The starting design was a nanobody that sat side-on against a mostly helical face of its target, a carrier domain-containing protein from Alteromonadaceae, using its framework as well as CDR2 and CDR3.

Target sequence: MSMRETLLSIIEQSFEELNDTREPGNLLSFHPEVALYGANSSLDSVDLVNLLLAIEERIEDELDISFTIANEKALSQKNSPFKTVKSLCDYLQIELAK

Starting nanobody: QVQLVESGGGLVQVGGSLRLSCVVSGSVSSNPPMGWYRQAPGKRREMVADILSDGGTNYAGSVKGRFTISRDNAKKTSYLQMNNVKPEDTGVYYCRLYPDDYYWGQGTQVTVSS

The predicted pose of the binder on its target:
């Protein structure tokens, strides 16, 4: 499995985890263009933070890498790379290769 | 530098109420976003509520309608009012301005008994 495929799987599983606590009519959809925050997103600020924390945990569990994603830039949205699932995956792929 | 100290935890019966406090010290903006997190044994920390700079509030689905976050800027204090508590609310509760502060102090323990 490539690093990108692994990261997409981690993000997808983290979405599934959030959906375990959501109502059936309000499930989050997973695909590359899904908005993670902002007017076009089903996620509020608490949802986004919890998604990022779940992803951080899975990265550590599966890849043995300690990496903090949930930070002020992610939550402020000024220079956020987290507009979509695709941009989040692109960001992680770059940061974890360093 | 900014420090946050949580208090108000303890033993509470199912269906009961508890109010947590978070006192902020140090130099902060006038209305910083603040959040309350919890960690149950064997689980990762989760955010249960936040209060944004404009006073808007958001809640995790598991606590909506039961928990209320508030803030007193004059006292530099955030509050989490926990009502109708359930066994799954048991855990250590932490408050944070934002994740940029990597320090996760001691927190305050909440234990819900049946």
């Amino acid at each position: 499995m490539s690093m990108r495929e692994t990261l997409l799987s981690i993000i997808e599983q983290s979405f599934e985890e959030l959906n375990d606590t959501r109502e059936p009519g309000n499930l989050l959809s997973f695909h590359p263009e899904v908005a993670l925050y902002g007017a076009n997103s089903s996620l509020d600020s608490v949802d986004l933070v919890n998604l990022l924390l779940a992803i951080e945990e899975r990265i550590e569990d599966e890849l043995d890498i300690s990496f903090t994603i949930a930070n002020e830039k992610a939550l402020s949205q000024k220079n956020s790379p987290f507009k979509t699932v695709k941009s989040l995956c692109d960001y992680l792929q770059i940061e974890l290769a360093k | 530098q900014v420090q946050l100290v949580e208090s108000g935890g303890g033993l509470v019966q199912v269906g009961g109420s508890l109010r947590l406090s978070c006192v902020v010290s140090g130099s902060v903006s006038s209305n910083p976003p603040m959040g309350w997190y919890r960690q149950a044994p064997g689980k990762r920390r989760e955010m249960v509520a936040d209060i944004l700079s404009d006073g808007g509030t958001n809640y995790a689905g598991s606590v909506k309608g039961r928990f209320t976050i508030s803030r007193d800027n004059a006292k530099k204090t955030s509050y989490l009012q926990m009502n109708n508590v359930k066994p799954e609310d048991t855990g250590v509760y932490y408050c944070r301005l934002y994740p940029d502060d990597y320090y996760w102090g001691q927190g305050t323990q909440v234990t819900v008994s049946s």

All structures and effects on binding described here came from computational prediction, not from experiment. Numbering is sequential along each chain and follows no antibody scheme.

In the framework, Y37 lay against target V49 and L53, while M47 covered target V46 and V49 and made a backbone hydrogen bond with target N50. Binder R44 formed salt bridges with target E17 and E57 and rested on target L53 and A54. From CDR2, D50 and N58 both hydrogen-bonded to target S45. In CDR3, Y98 and P99 met target L75, with the proline also reaching target A70 and N71.

The first candidate, L52→Y, replaced a CDR2 leucine that only grazed target S45. With this change built in, the target was predicted to find the nanobody a far looser partner. No reliable pose emerged, so there were no contacts to explain the loss.

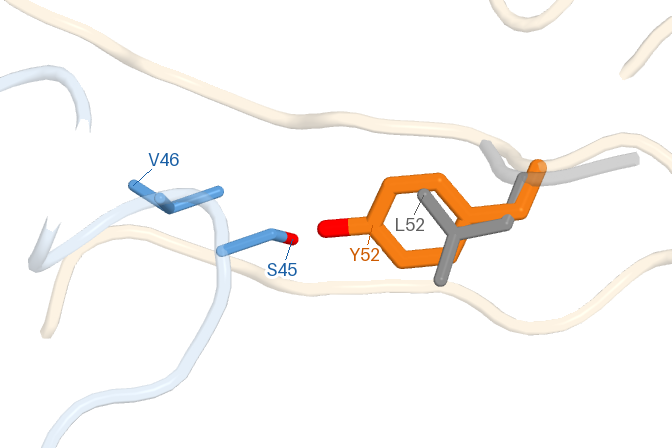
L52→Y near target S45 and V46, with the old side chain gray, the new one orange and target residues blue. Here and below, any dashes link polar atoms that lie close in one sampled model; the text follows the consensus of the predictions, so the two can differ.

Y98→N removed the CDR3 ring that leaned on target L75. Against the reference, still the starting design, it was predicted to give a better binder. The asparagine brushed target N71 and E72, and a small amide may have suited those polar neighbors better than a ring. This design became the reference.

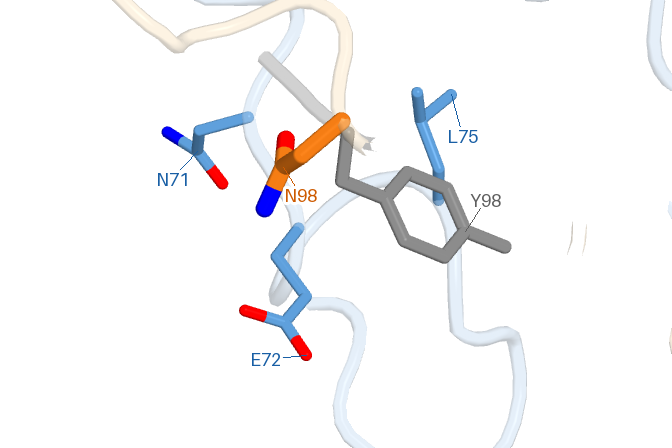
Y98→N with target N71, E72 and L75.

N58→W altered the CDR2 asparagine that lay against target D44 and V46 while hydrogen-bonding to S45. The expected effect was much weaker binding. The nanobody could not be placed with confidence, plausibly because an indole could not reproduce the small amide's fit and hydrogen bond.

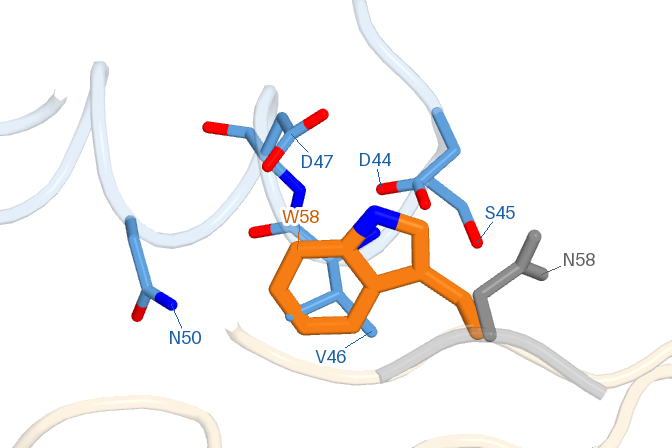
N58→W among target D44, S45, V46, D47 and N50.

P99→W exchanged the CDR3 proline resting on target L75. The modelled target found this nanobody about as tight a partner as before, and the proline stayed. Tryptophan only skimmed target E72, which suggested that the proline's contact was not essential.

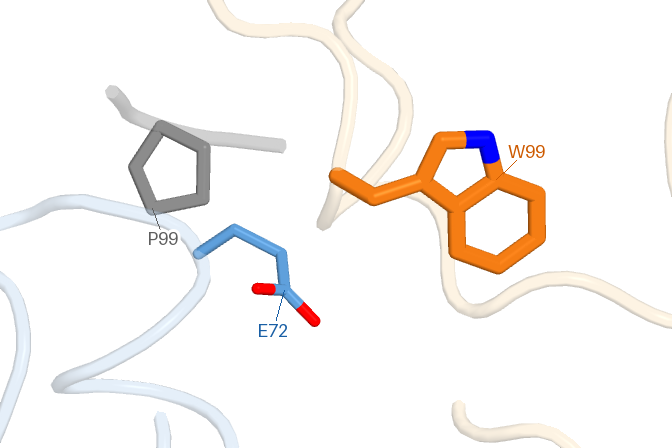
P99→W beside target E72.

N58→Q lengthened by one methylene the side chain that met target D44, S45 and V46. Compared with the reference, it was predicted to be a far poorer binder, and it had no dependable pose. Since glutamine kept the amide, the position of that group probably mattered as much as its chemistry.

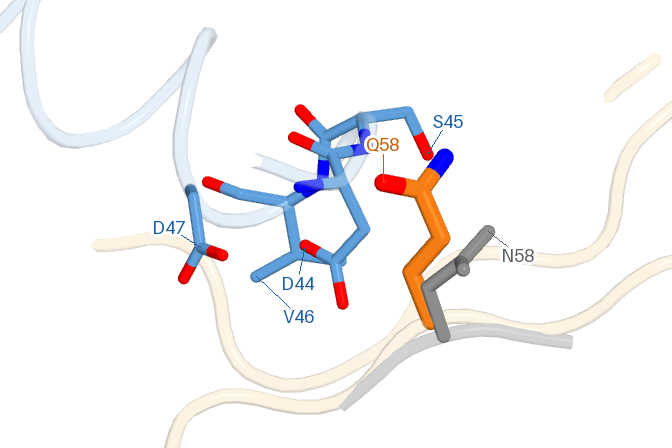
N58→Q with target D44, S45, V46 and D47.

L52→Y + D100→L changed both the leucine at the edge of target S45 and a CDR3 aspartate lying against target N71. The computed effect was much weaker binding, with no settled arrangement of the complex. The tyrosine had already done as badly alone, so this said little about leucine at 100.

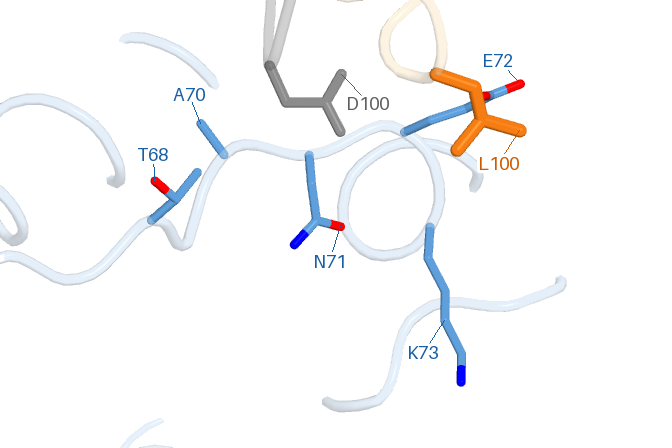
D100→L near target T68, A70, N71, E72 and K73.

N98→R + D100→L replaced the asparagine lightly touching target N71 and E72, along with the aspartate against N71. The target was expected to hold this version far more loosely. An arginine might in principle have paired with target E72, but no trustworthy pose supported that, and the two changes could not be separated.

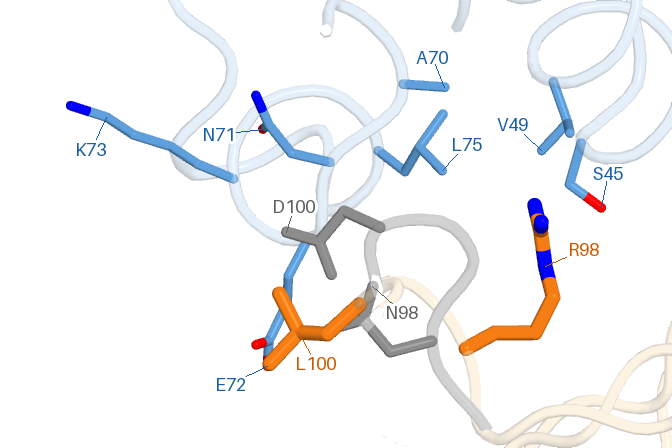
N98→R + D100→L with target residues including N71, E72 and L75.

N98→Y + D101→I restored tyrosine where asparagine had brushed target N71 and E72, and replaced a CDR3 aspartate that had no consistent partner. Against the reference, the prediction was a much poorer binder whose placement was uncertain. Undoing the earlier gain at 98 probably contributed, though it need not have been the whole cause.

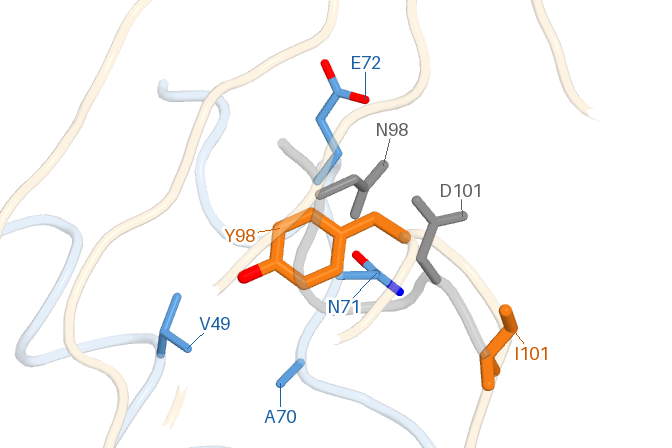
N98→Y + D101→I with target V49, A70, N71 and E72.

N58→L put a nonpolar side chain of similar size in place of the amide contacting target D44, S45 and V46. Binding was predicted to weaken greatly, and no convincing pose remained. Leucine's side chain cannot hydrogen-bond, so filling the space was apparently not enough.

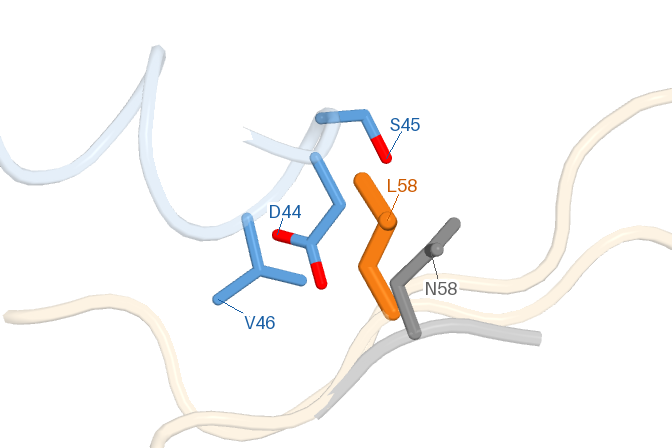
N58→L beside target D44, S45 and V46.

L52→Y + N58→G enlarged the residue grazing target S45 and removed the side chain that engaged target D44, S45 and V46. With both built in, the nanobody was modelled as a looser partner. Y52 now lay against target S45 and hydrogen-bonded to it, while G58 scarcely reached target V46. The loss was milder than with L52→Y in earlier candidates, perhaps because glycine made room for the ring to supply a substitute bond.

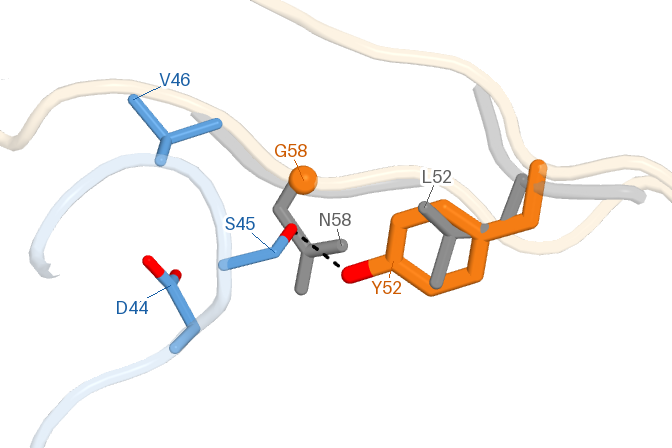
L52→Y + N58→G with target D44, S45 and V46.

N98→Y + D101→Y put rings in place of the asparagine near target N71 and E72 and the unengaged aspartate. Relative to the reference, this was computed to be a poorer binder. Neither tyrosine kept a steady hold on the target, so the added aromatic surface seemed to buy nothing.

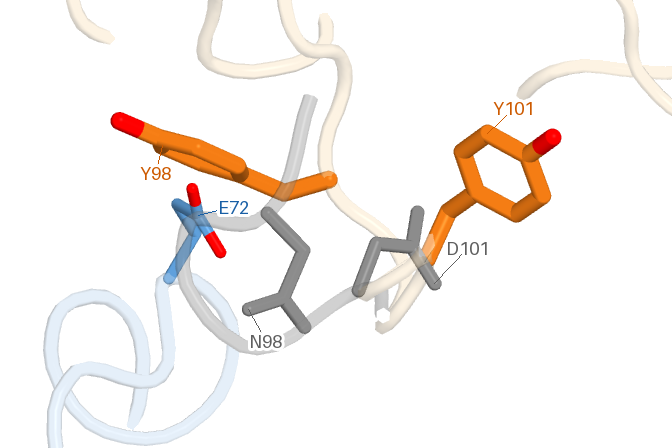
N98→Y + D101→Y near target E72.

D50→F replaced the CDR2 aspartate that hydrogen-bonded to target S45 and sat against V46. The predicted effect was far weaker binding. No pose could be trusted, but a phenyl ring would have added bulk while offering the serine hydroxyl no comparable partner.

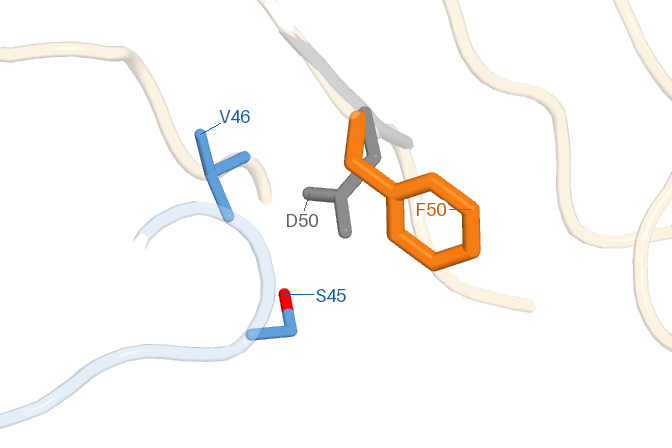
D50→F beside target S45 and V46.

G56→N + D101→I changed one residue in CDR2 and one in CDR3, neither in steady contact with the target. The target was predicted to find this nanobody a tighter partner, and it became the reference, carrying both changes along with N98. N56 still made no lasting contact and I101 only grazed target E72, so the contacts did not explain the gain. Removing a negative charge near that glutamate may have helped, but neither change was tried alone.

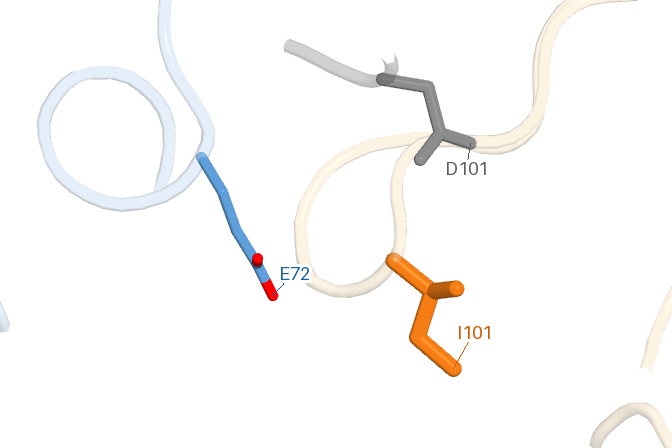
D101→I near target E72.

D54→N neutralized a CDR2 aspartate with no regular target contact. Against the new reference, it was predicted to leave binding essentially unchanged, and it was not kept. The asparagine likewise found no partner, as expected for a position outside the interface.

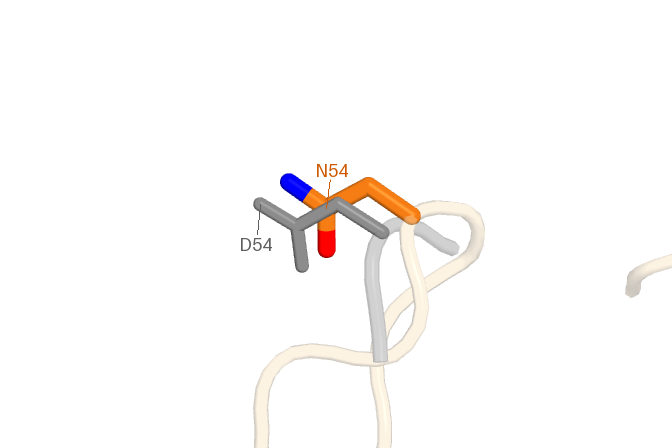
D54→N, with no target residue close enough to draw.

D50→Q + D100→Y changed the aspartate on target S45 and V46, together with the one whose negative charge now sat close to target E72. The expected result was much weaker binding. Q50 still hydrogen-bonded to target S45 but no longer lay against V46, and Y100 just reached target E72. The longer glutamine may have kept the bond at the expense of close packing.

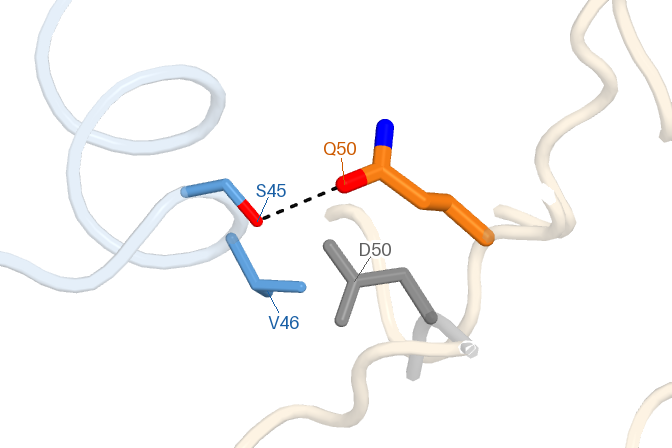
D50→Q with target S45 and V46.

L52→H + D100→Y paired the same replacement of the aspartate near target E72 with a change to the leucine skimming target S45. The modelled target found it neither a tighter nor a looser partner, so the reference stood. H52 hydrogen-bonded to target S45 and Y100 lightly touched target E72, yet a new bond and the removal of a like charge brought no net gain. Because Y100 was tolerated here, D50→Q was the likelier cause of the preceding loss.

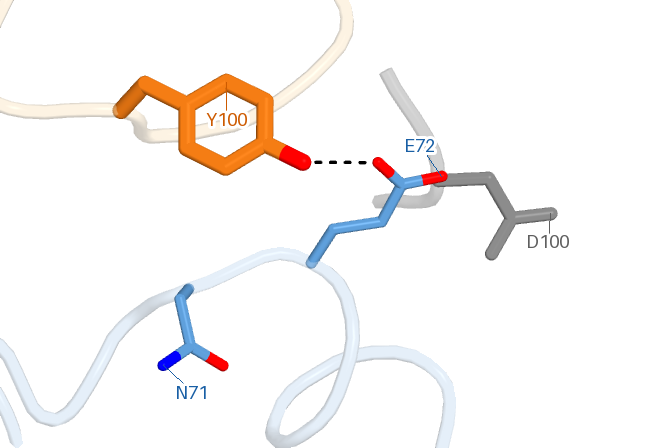
D100→Y beside target N71 and E72.

N58→T put a short, branched alcohol in place of the amide on target D44, S45 and V46. Set against the reference, it was predicted to be a far poorer binder. Threonine still touched target D44 and V46 but lacked the bond to S45; the pose shifted, and binder D50 lost its contact with target V46. The asparagine therefore seemed to help hold CDR2 in register.

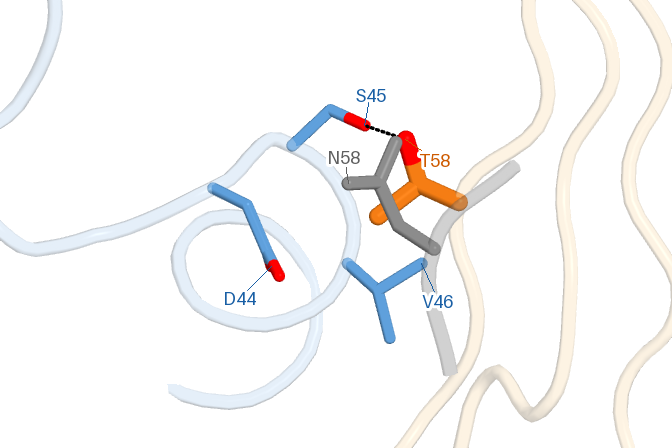
N58→T with target D44, S45 and V46.

D50→N kept the shape but removed the charge of the aspartate on target S45 and V46. The computed effect was weaker binding. Both the hydrogen bond and the packing survived, so the contacts alone gave no explanation, although a carboxylate may have been the stronger acceptor for the serine hydroxyl.

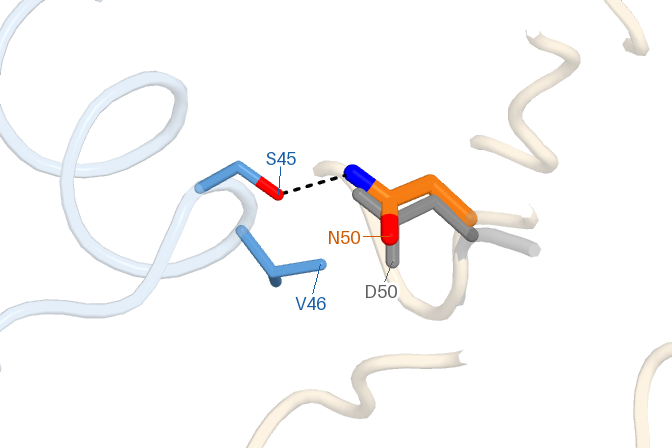
D50→N beside target S45 and V46.

The best design overall carried G56→N + Y98→N + D101→I. It was predicted to bind better than the starting nanobody, with a confidently modelled interface.

Final nanobody: QVQLVESGGGLVQVGGSLRLSCVVSGSVSSNPPMGWYRQAPGKRREMVADILSDGNTNYAGSVKGRFTISRDNAKKTSYLQMNNVKPEDTGVYYCRLNPDIYYWGQGTQVTVSS

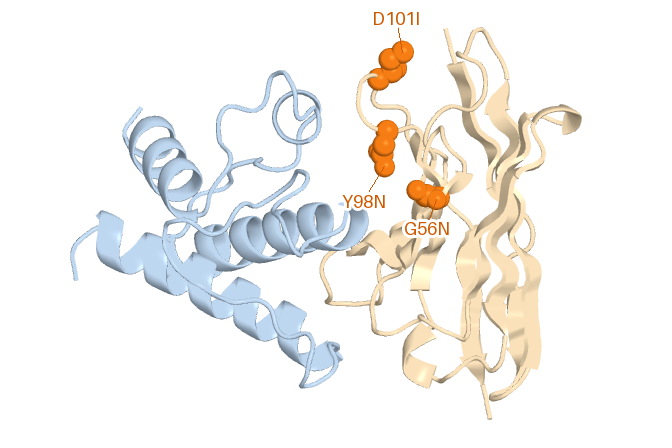
The final complex, with the target pale blue, the binder pale orange and side chains that differ from the start as orange spheres.

The predictions favored, above all, short polar side chains facing target D44, S45 and V46: aspartate at binder position 50 and asparagine at 58, each bonding to the serine while lying against the valine. Every candidate that altered either fared worse, even with conservative replacements. Alongside them, binder Y37 and M47 covered the hydrophobic patch at target V46 and V49, and binder R44 supplied a positive charge for target E17 and E57. These framework residues were never varied, so their importance was inferred from the pose alone.

CDR3 was more adaptable, ending with P99 on target L75, Y102 on target N71, and D100 still near the like charge of target E72. The predictions preferred a small amide at binder position 98, and isoleucine at 101 in the company of N56 and N98. They argued against disturbing the binder's D50 and N58, against tyrosine at 52, and against adding aromatic bulk to CDR3, which improved no candidate that carried it.